Our target is a bacterial macro domain-containing protein: MSALGNWLRRNNTGDHSSDGDTGPTIRALQGDIASQCVDVVVNAANERLGAGAGVAGAIIKAAGPGLLRECADSYPDGCPTGEARVTGGHDLPAKWIVHTVGPQWGGGTNGEPELLADCYRNSLQAAAEIGARTVAFPAISTGIFHYPREDAARVAVSTIREFLAQSDHGINEVILVAYDSEQLPIYERLLETEID

Our starting binder is a nanobody: EVQLLESGGGEVQPGGSLRLSCAASGFTLGSWINSWYRQAPGKQREWVSTILIGGPTGYAESVKGRFTISRDNAKNTLYLQMSSLRAEDTAVYYCATRDYRRANRPGRMNIYWGQGTLVTVKP

Structure prediction before any mutation:
């Protein structure tokens, strides 16, 4: 447990919260990212913030045609890999969509782990800055971008934990949404272990 | 240099109205994401409202229906129209803006804050 984590537990001296954790939580579920009832849904986008397959396709289909118009109007230069851009939720249950662009896997020596960490960090920062309390992430870069699932999940969990340990955000729950039954156990195992 | 200057705070009776302004300089307000936050005495700063570059707005549940965020790009100014004010709305109100192109990294500023303007709703 980090020194900040220990400080937060000690300074929550009342232990008066009878309704759950006194700090933010991370959990995993299998499901459709586009149907999550959260403040922010994260989209695994492309750099042009345009039409896509997989997660992006599901989100675009569910959100309706206004999403791509907002992306083009607000962000004509798109979104570089590792960065994040915010739009309204459109027809999604979520209030907002944060679009982030994960790295394509090239073997791990082209800065991919750092870029993937940037995706999670920058998405959480954007979510915090618009008042989000709940955020849902898909697996980023593990589809046609070929990032190895276990390695990507390790980056996700460690980066989210590091961000949530800060005290200057209002996020109290992060959900890792697994597309399939193979991804979910990876998240669950990593969430059961402490990562320093 | 990015600067945000709030104004329009003051004392008001319950049920009253105020309009807060946030004059921006050093950047184009409409090209960034703009928000209002507030901080009551002894409490953490809380999000109040956001307006996105494309125009979508969002509100904290406690203010929805009573507050309206807007932006005048010609004046480079962000507004918060507050109505039906209550004692619990008493706080220092801050405008904030984010350059959406900046990565969040140690030592880098990701959000810019004004100095705040006090709103006091009397009993």
């Amino acid at each position: 447990m980090s020194a900040l984590g220990n400080w937060l537990r000690r300074n929550n001296t009342g232990d008066h919260s009878s309704d759950g954790d006194t700090g933010p939580t991370i959990r995993a579920l299998q499901g459709d990212i586009a149907s999550q009832c959260v403040d922010v849904v994260v989209n695994a986008a492309n750099e042009r913030l345009g039409a896509g397959a997989g997660v992006a396709g599901a989100i675009i289909k569910a959100a309706g045609p206004g999403l791509l118009r907002e992306c083009a109007d607000s962000y004509p230069d798109g979104c570089p890999t590792g960065e994040a851009r915010v739009t309204g939720g459109h027809d999604l249950p979520a209030k907002w969509i944060v679009h982030t662009v994960g790295p394509q896997w090239g073997g791990g020596t082209n800065g991919e782990p750092e870029l993937l960490a940037d995706c999670y960090r920058n998405s959480l920062q954007a979510a915090a800055e618009i008042g989000a309390r709940t955020v849902a992430f898909p697996a980023i870069s593990t589809g046609i971008f070929h990032y190895p699932r276990e390695d990507a999940a390790r980056v996700a969990v460690s980066t989210i934990r590091e961000f949530l340990a800060q005290s200057d955000h209002g996020i109290n729950e992060v959900i890792l949404v697994a597309y399939d039954s193979e991804q979910l156990p990876i998240y669950e195992r990593l969430l059961e272990t402490e990562i320093d | 240099e990015v600067q945000l200057l709030e104004s329009g705070g003051g004392e008001v009776q319950p049920g009253g109205s105020l309009r807060l302004s946030c004059a921006a300089s050093g950047f184009t307000l409409g090209s960034w994401i703009n928000s209002w936050y507030r901080q009551a005495p002894g409490k953490q700063r809380e999000w109040v409202s956001t307006i996105l570059i494309g125009g979508p707005t969002g509100y904290a549940e406690s203010v929805k229906g009573r507050f309206t965020i807007s932006r005048d790009n010609a004046k480079n100014t962000l507004y918060l129209q507050m109505s039906s004010l209550r004692a619990e709305d008493t706080a220092v109100y801050y405008c904030a803006t984010r350059d959406y192109r900046r990565a969040n990294r140690p030592g880098r500023m990701n959000i810019y804050w004004g100095q705040g303007t006090l709103v006091t709703v009397k009993p």

We number sequentially along each chain, without an antibody scheme. The site on the target combines a hydrophobic patch, V86, W96, A126 and I130, with helices presenting polar residues such as S74, D118, N122 and E129. Every structure and outcome here is computed, with nothing measured in a lab. Each variant is made from the best design so far, which we call the template.

We begin in CDR2 with I53P and G58N. Binder I53 rests against target S74 and Y75, while G58 only grazes target W96. The resulting complex is predicted to be tighter, so both mutations enter the template. The pose shifts, P53 keeps the Y75 contact, and N58 lies against W96 and hydrogen-bonds to the backbone of target I130. That bond may help, though we cannot divide the credit between the mutations.

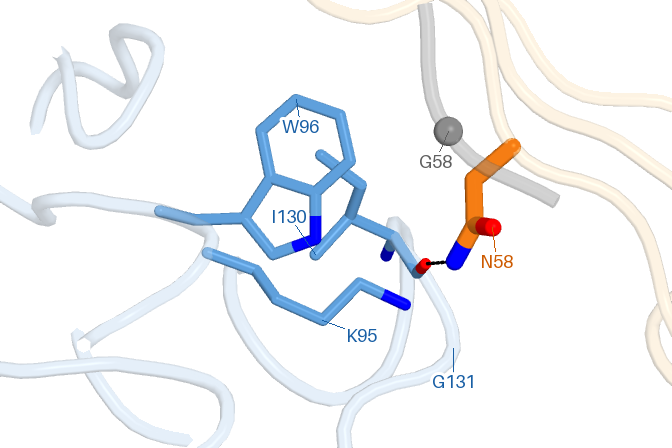
G58N beside target K95, W96, I130 and G131, with old side chains gray, new ones orange and target residues blue. Here and below, any dashes link polar atoms that lie close in one sampled model; the discussion ignores those that don't recur across predictions.

Next come P106L and G107Y in CDR3. Binder P106 skims target T81, L115 and D118, and the G107 backbone hydrogen-bonds to target N122. In the prediction, this pair falls far short of the template. The binder moves, L106 finds no lasting partner, and Y107 leans on N122 without the bond. Replacing both proline and glycine may reshape the loop.

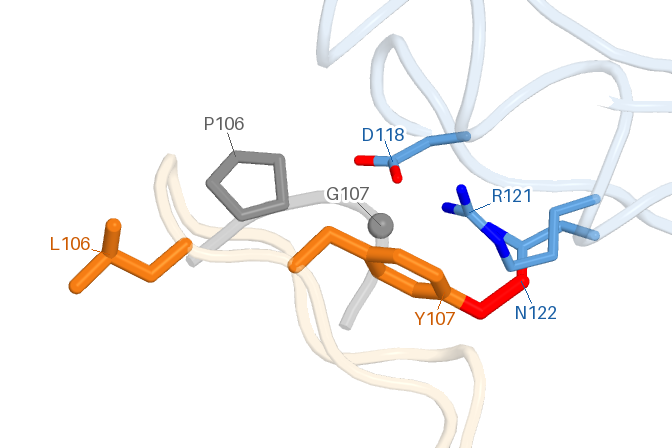
G107Y and P106L near target D118, R121 and N122, with the old binder laid onto the new pose.

Now take I33L in CDR1, where the isoleucine touches target V86 and A126. Binding is expected to increase, and we carry L33 forward. Leucine keeps both contacts and reaches target E129, which also gains a hydrogen bond from binder W32. Moving the side chain's branch outward apparently improves the fit without adding bulk.

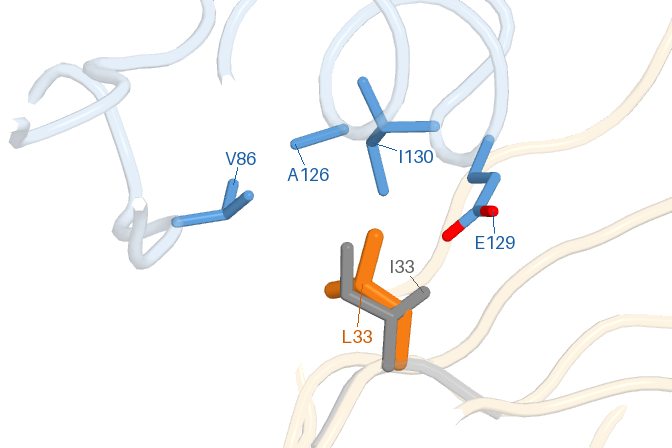
I33L among target V86, A126, E129 and I130.

Consider W32S with G107R. Besides its bond to target E129, binder W32 covers target A84, R85 and A126; G107 has its backbone bond to target N122. On this prediction, the pair would leave binding about the same. S32 has no stable contact, but R107 meets target L115 and binder M109 picks up target E83 and A84. These gains may offset the losses, or the tryptophan may contribute little.

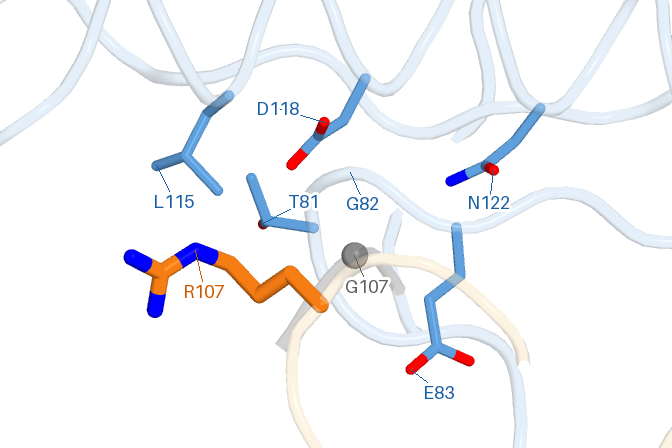
G107R with target residues including E83, L115, D118 and N122.

We turn to P56K and R98K. Binder P56 sits on target W96, while R98 lies along target Q125 and E129, forming a salt bridge with the latter. The modelled complex is likely looser than the template's. K56 adds a salt bridge to target E70, and K98 keeps the E129 bridge but loses the packing. Charge pairing may not compensate for arginine's broad surface or proline's rigidity.

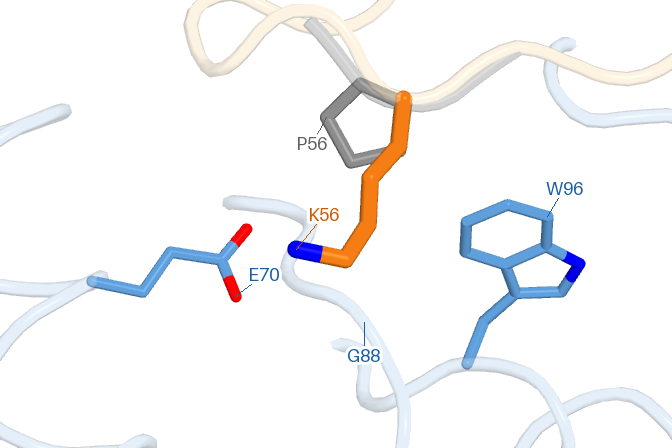
P56K beside target E70, G88 and W96.

P53G removes the binder ring that touches target Y75. This variant is predicted to underperform the template badly. Glycine holds no steady contact, and neighbouring L52 loses target T87. The likely cost is both lost packing and a more flexible CDR2.

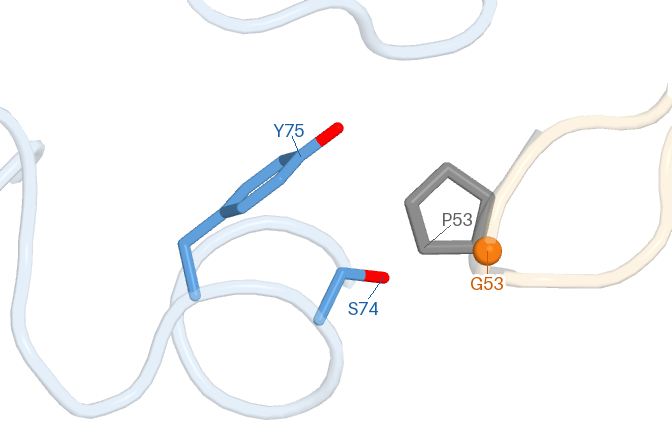
P53G beside target S74 and Y75.

R98G changes the binder arginine that lies against target Q125 and pairs with E129. Here we expect binding to drop sharply. Glycine hardly reaches E129, and the pose shifts, suggesting that the long, positive side chain helps anchor the binder to this helix.

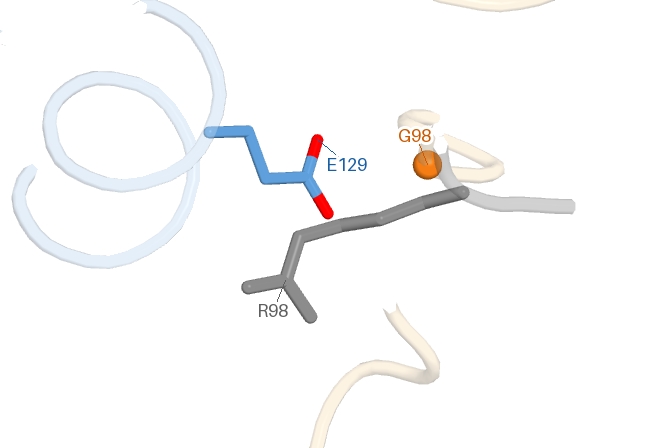
R98G near target E129, with the old binder superimposed on the new pose.

With N58M, we replace the binder amide that contacts target W96 and bonds to the I130 backbone. By this prediction, binding would be much weaker. No reliable pose emerges, so there are no new contacts to read. Methionine's side chain cannot donate that hydrogen bond, which is one plausible cause.

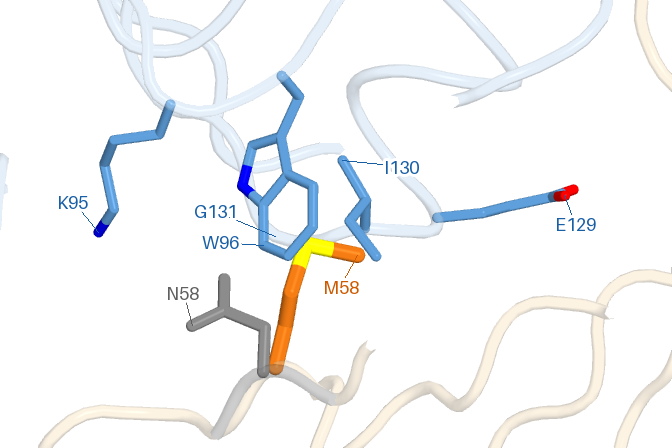
N58M laid onto the earlier design's pose, near target K95, W96, E129, I130 and G131.

Back in CDR3, we have Y100A and R105H. Binder Y100 only brushes target D77, E83 and R85, while R105 forms a salt bridge with target D118. The computed complex is about as tight as the template's. A100 stays marginal, and H105 has no regular partner. The D118 bridge seems dispensable, perhaps because water competes well for those charges.

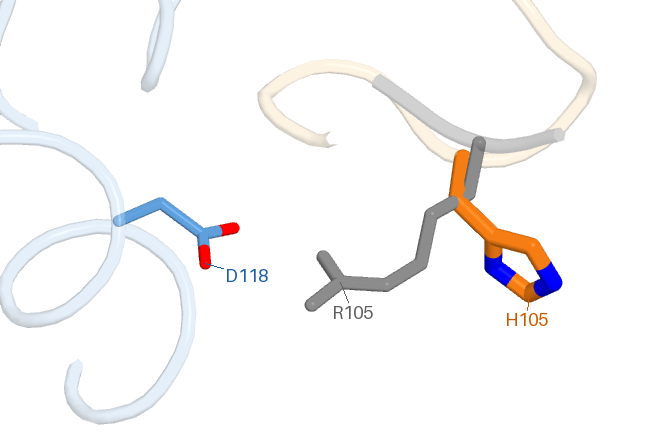
R105H near target D118.

L52V shortens a binder side chain nestled among target V86, T87, W96 and I130. Its predicted standing roughly matches the template's, so we keep leucine. The pose shifts and valine lets go of T87, but it still reaches the hydrophobic residues, which may be what matters.

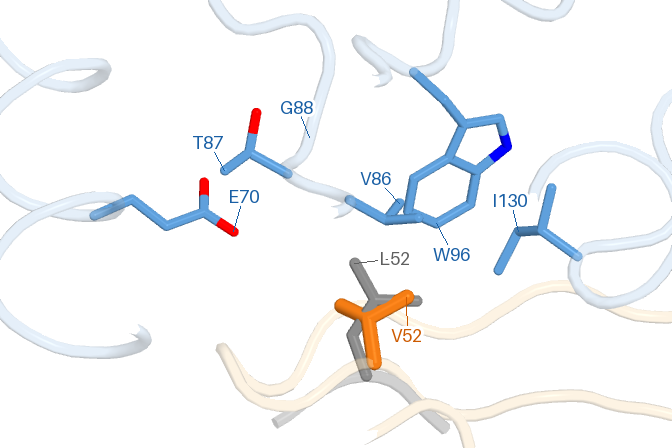
L52V with target residues including V86, T87, W96 and I130.

Now S35Y, at a binder serine that hydrogen-bonds to the backbone of target E129. Binding is expected to decrease. Tyrosine makes its own hydrogen bond to E129 and presses against it, while binder W32 loses its bond and L33 its contact with that glutamate. The ring probably crowds an already well-occupied spot.

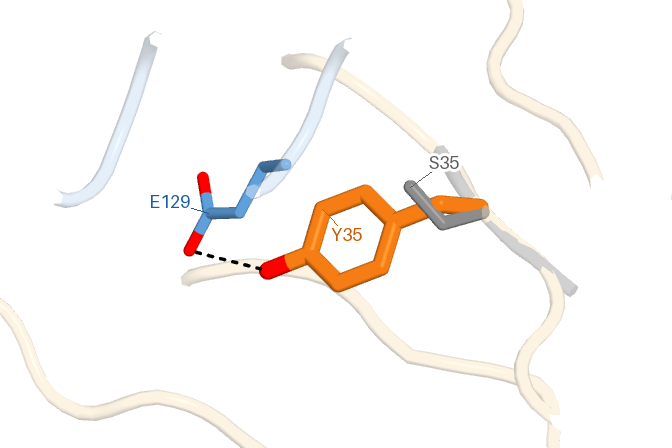
S35Y beside target E129.

S35N with G107N alters two hydrogen-bonding binder positions, the first tied to the target's E129 backbone and the second to its N122. The prediction is that binding would weaken greatly. Both bonds disappear as the pose shifts: N35 scarcely meets E129, and N107 rests on target R121. Those losses may be responsible, but we cannot single out either mutation.

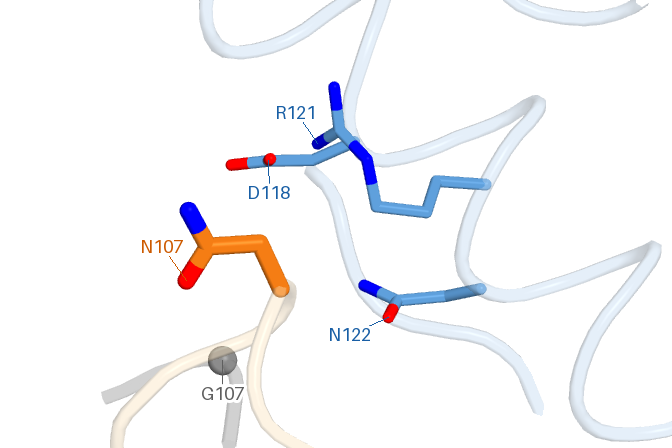
G107N near target D118, R121 and N122, with the old binder laid onto the new pose.

P53L puts leucine where the binder's proline meets target Y75. As modelled, it performs far below the template. Leucine touches both S74 and Y75 on the target, as the original isoleucine did, so these contacts don't explain the drop. Taken with the glycine result, it suggests that proline's backbone constraint is what counts.

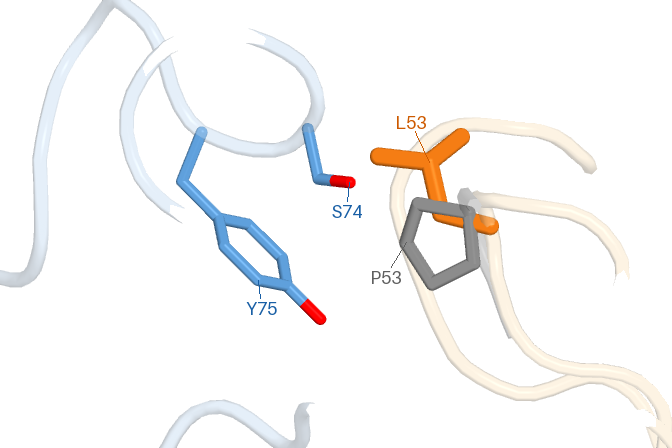
P53L beside target S74 and Y75.

L33F brings an aromatic ring to the binder position facing target V86, A126 and E129. We expect binding to fall steeply. Phenylalanine reaches the same residues, but the pose shifts and binder W32 loses its hold on target A84, R85 and E129. The ring is probably too large to fit without displacing the binder.

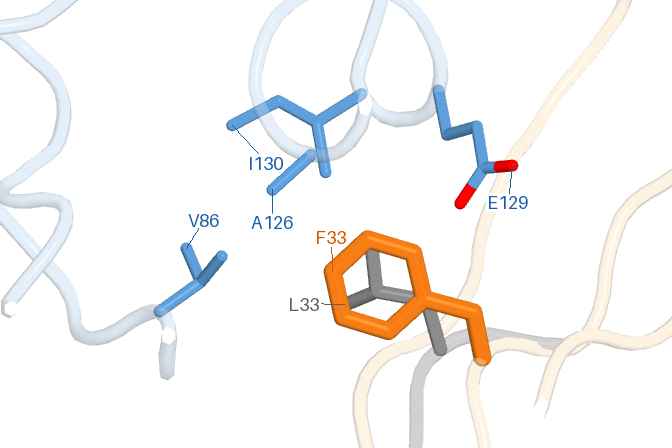
L33F among target V86, A126, E129 and I130.

W32S returns, paired with L52I. Binder W32 contacts target A84, R85, A126 and E129, and L52 contacts target V86, T87, W96 and I130. The predicted complex is likely no tighter or looser than the template's. Serine again has no lasting contact, isoleucine gives up I130, and binder M109 gains target N122. Once more, the tryptophan looks less important than its contacts suggest.

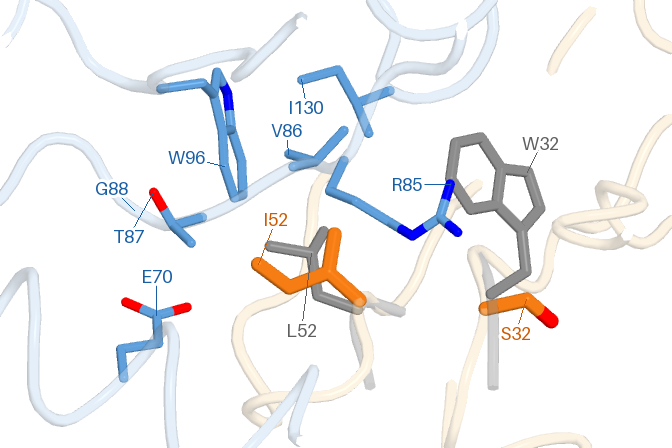
L52I and W32S with target residues including R85, V86, T87, W96 and I130.

N58Y revisits the binder asparagine that sits against target W96 and bonds to the I130 backbone. This variant is computed to trail the template by a wide margin. Tyrosine retains W96 but not the bond, the pose shifts, and binder L52 comes off target W96 and I130. Together with the methionine result, this points to a need for a compact hydrogen-bond donor.

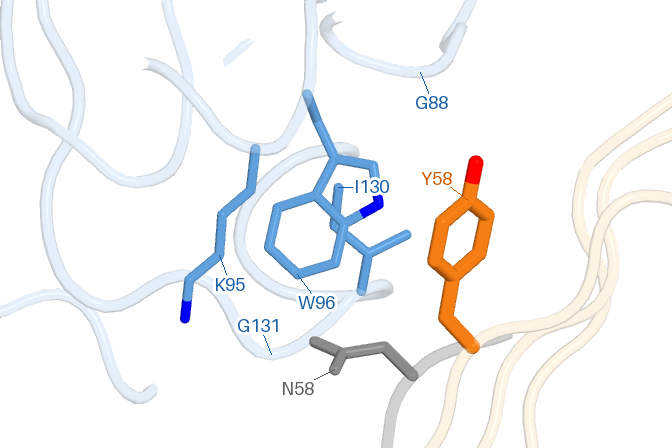
N58Y near target G88, K95, W96, I130 and G131.

R101G removes a CDR3 side chain that has no steady contact with the target. Binding is expected to rise, and the mutation joins the template. Glycine has no steady contact either, but the pose shifts: binder Y100 settles against target E83 and hydrogen-bonds to the backbone of target A84, while binder M109 meets target N122. The benefit seems indirect, perhaps because glycine lets the loop reposition its neighbours.

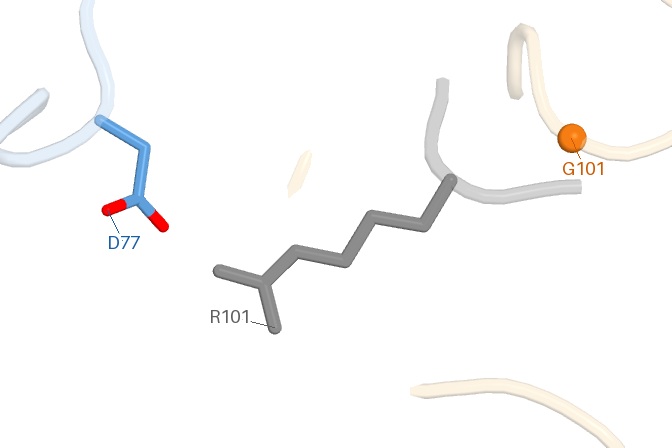
R101G near target D77.

The best design overall carries I33L, I53P, G58N and R101G. It is predicted to bind far better than the start, with a confidently modelled interface, and its sequence is: EVQLLESGGGEVQPGGSLRLSCAASGFTLGSWLNSWYRQAPGKQREWVSTILPGGPTNYAESVKGRFTISRDNAKNTLYLQMSSLRAEDTAVYYCATRDYGRANRPGRMNIYWGQGTLVTVKP

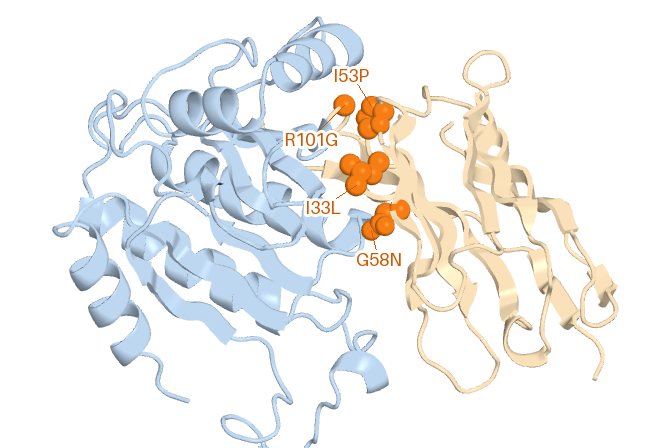
The whole final complex, with the target pale blue, the binder pale orange and side chains that differ from the start as orange spheres.

So what does this target want? The predictions favor a binder that surrounds target E129, with a salt bridge from R98 and hydrogen bonds from W47 and T50 to the glutamate's backbone. Over the target's hydrophobic patch, they favor medium aliphatic side chains: leucine at binder position 33, and leucine at 52, where valine and probably isoleucine also serve. In CDR2 they prefer proline at 53, against target Y75, and asparagine at 58, bonding to the backbone of target I130. In CDR3 they prefer glycine to arginine at 101, whereas binder W32 and R105 appear replaceable, at least in the pairs tried.

The predictions argue against aromatic rings at binder positions 33, 35 and 58, methionine at 58, glycine or leucine at 53, and stripping the side chain from 98. Changing binder P106 and G107 together also looks risky. At this site, they favor side chains sized to preserve their neighbours' packing and the hydrogen bonds to the target's backbone.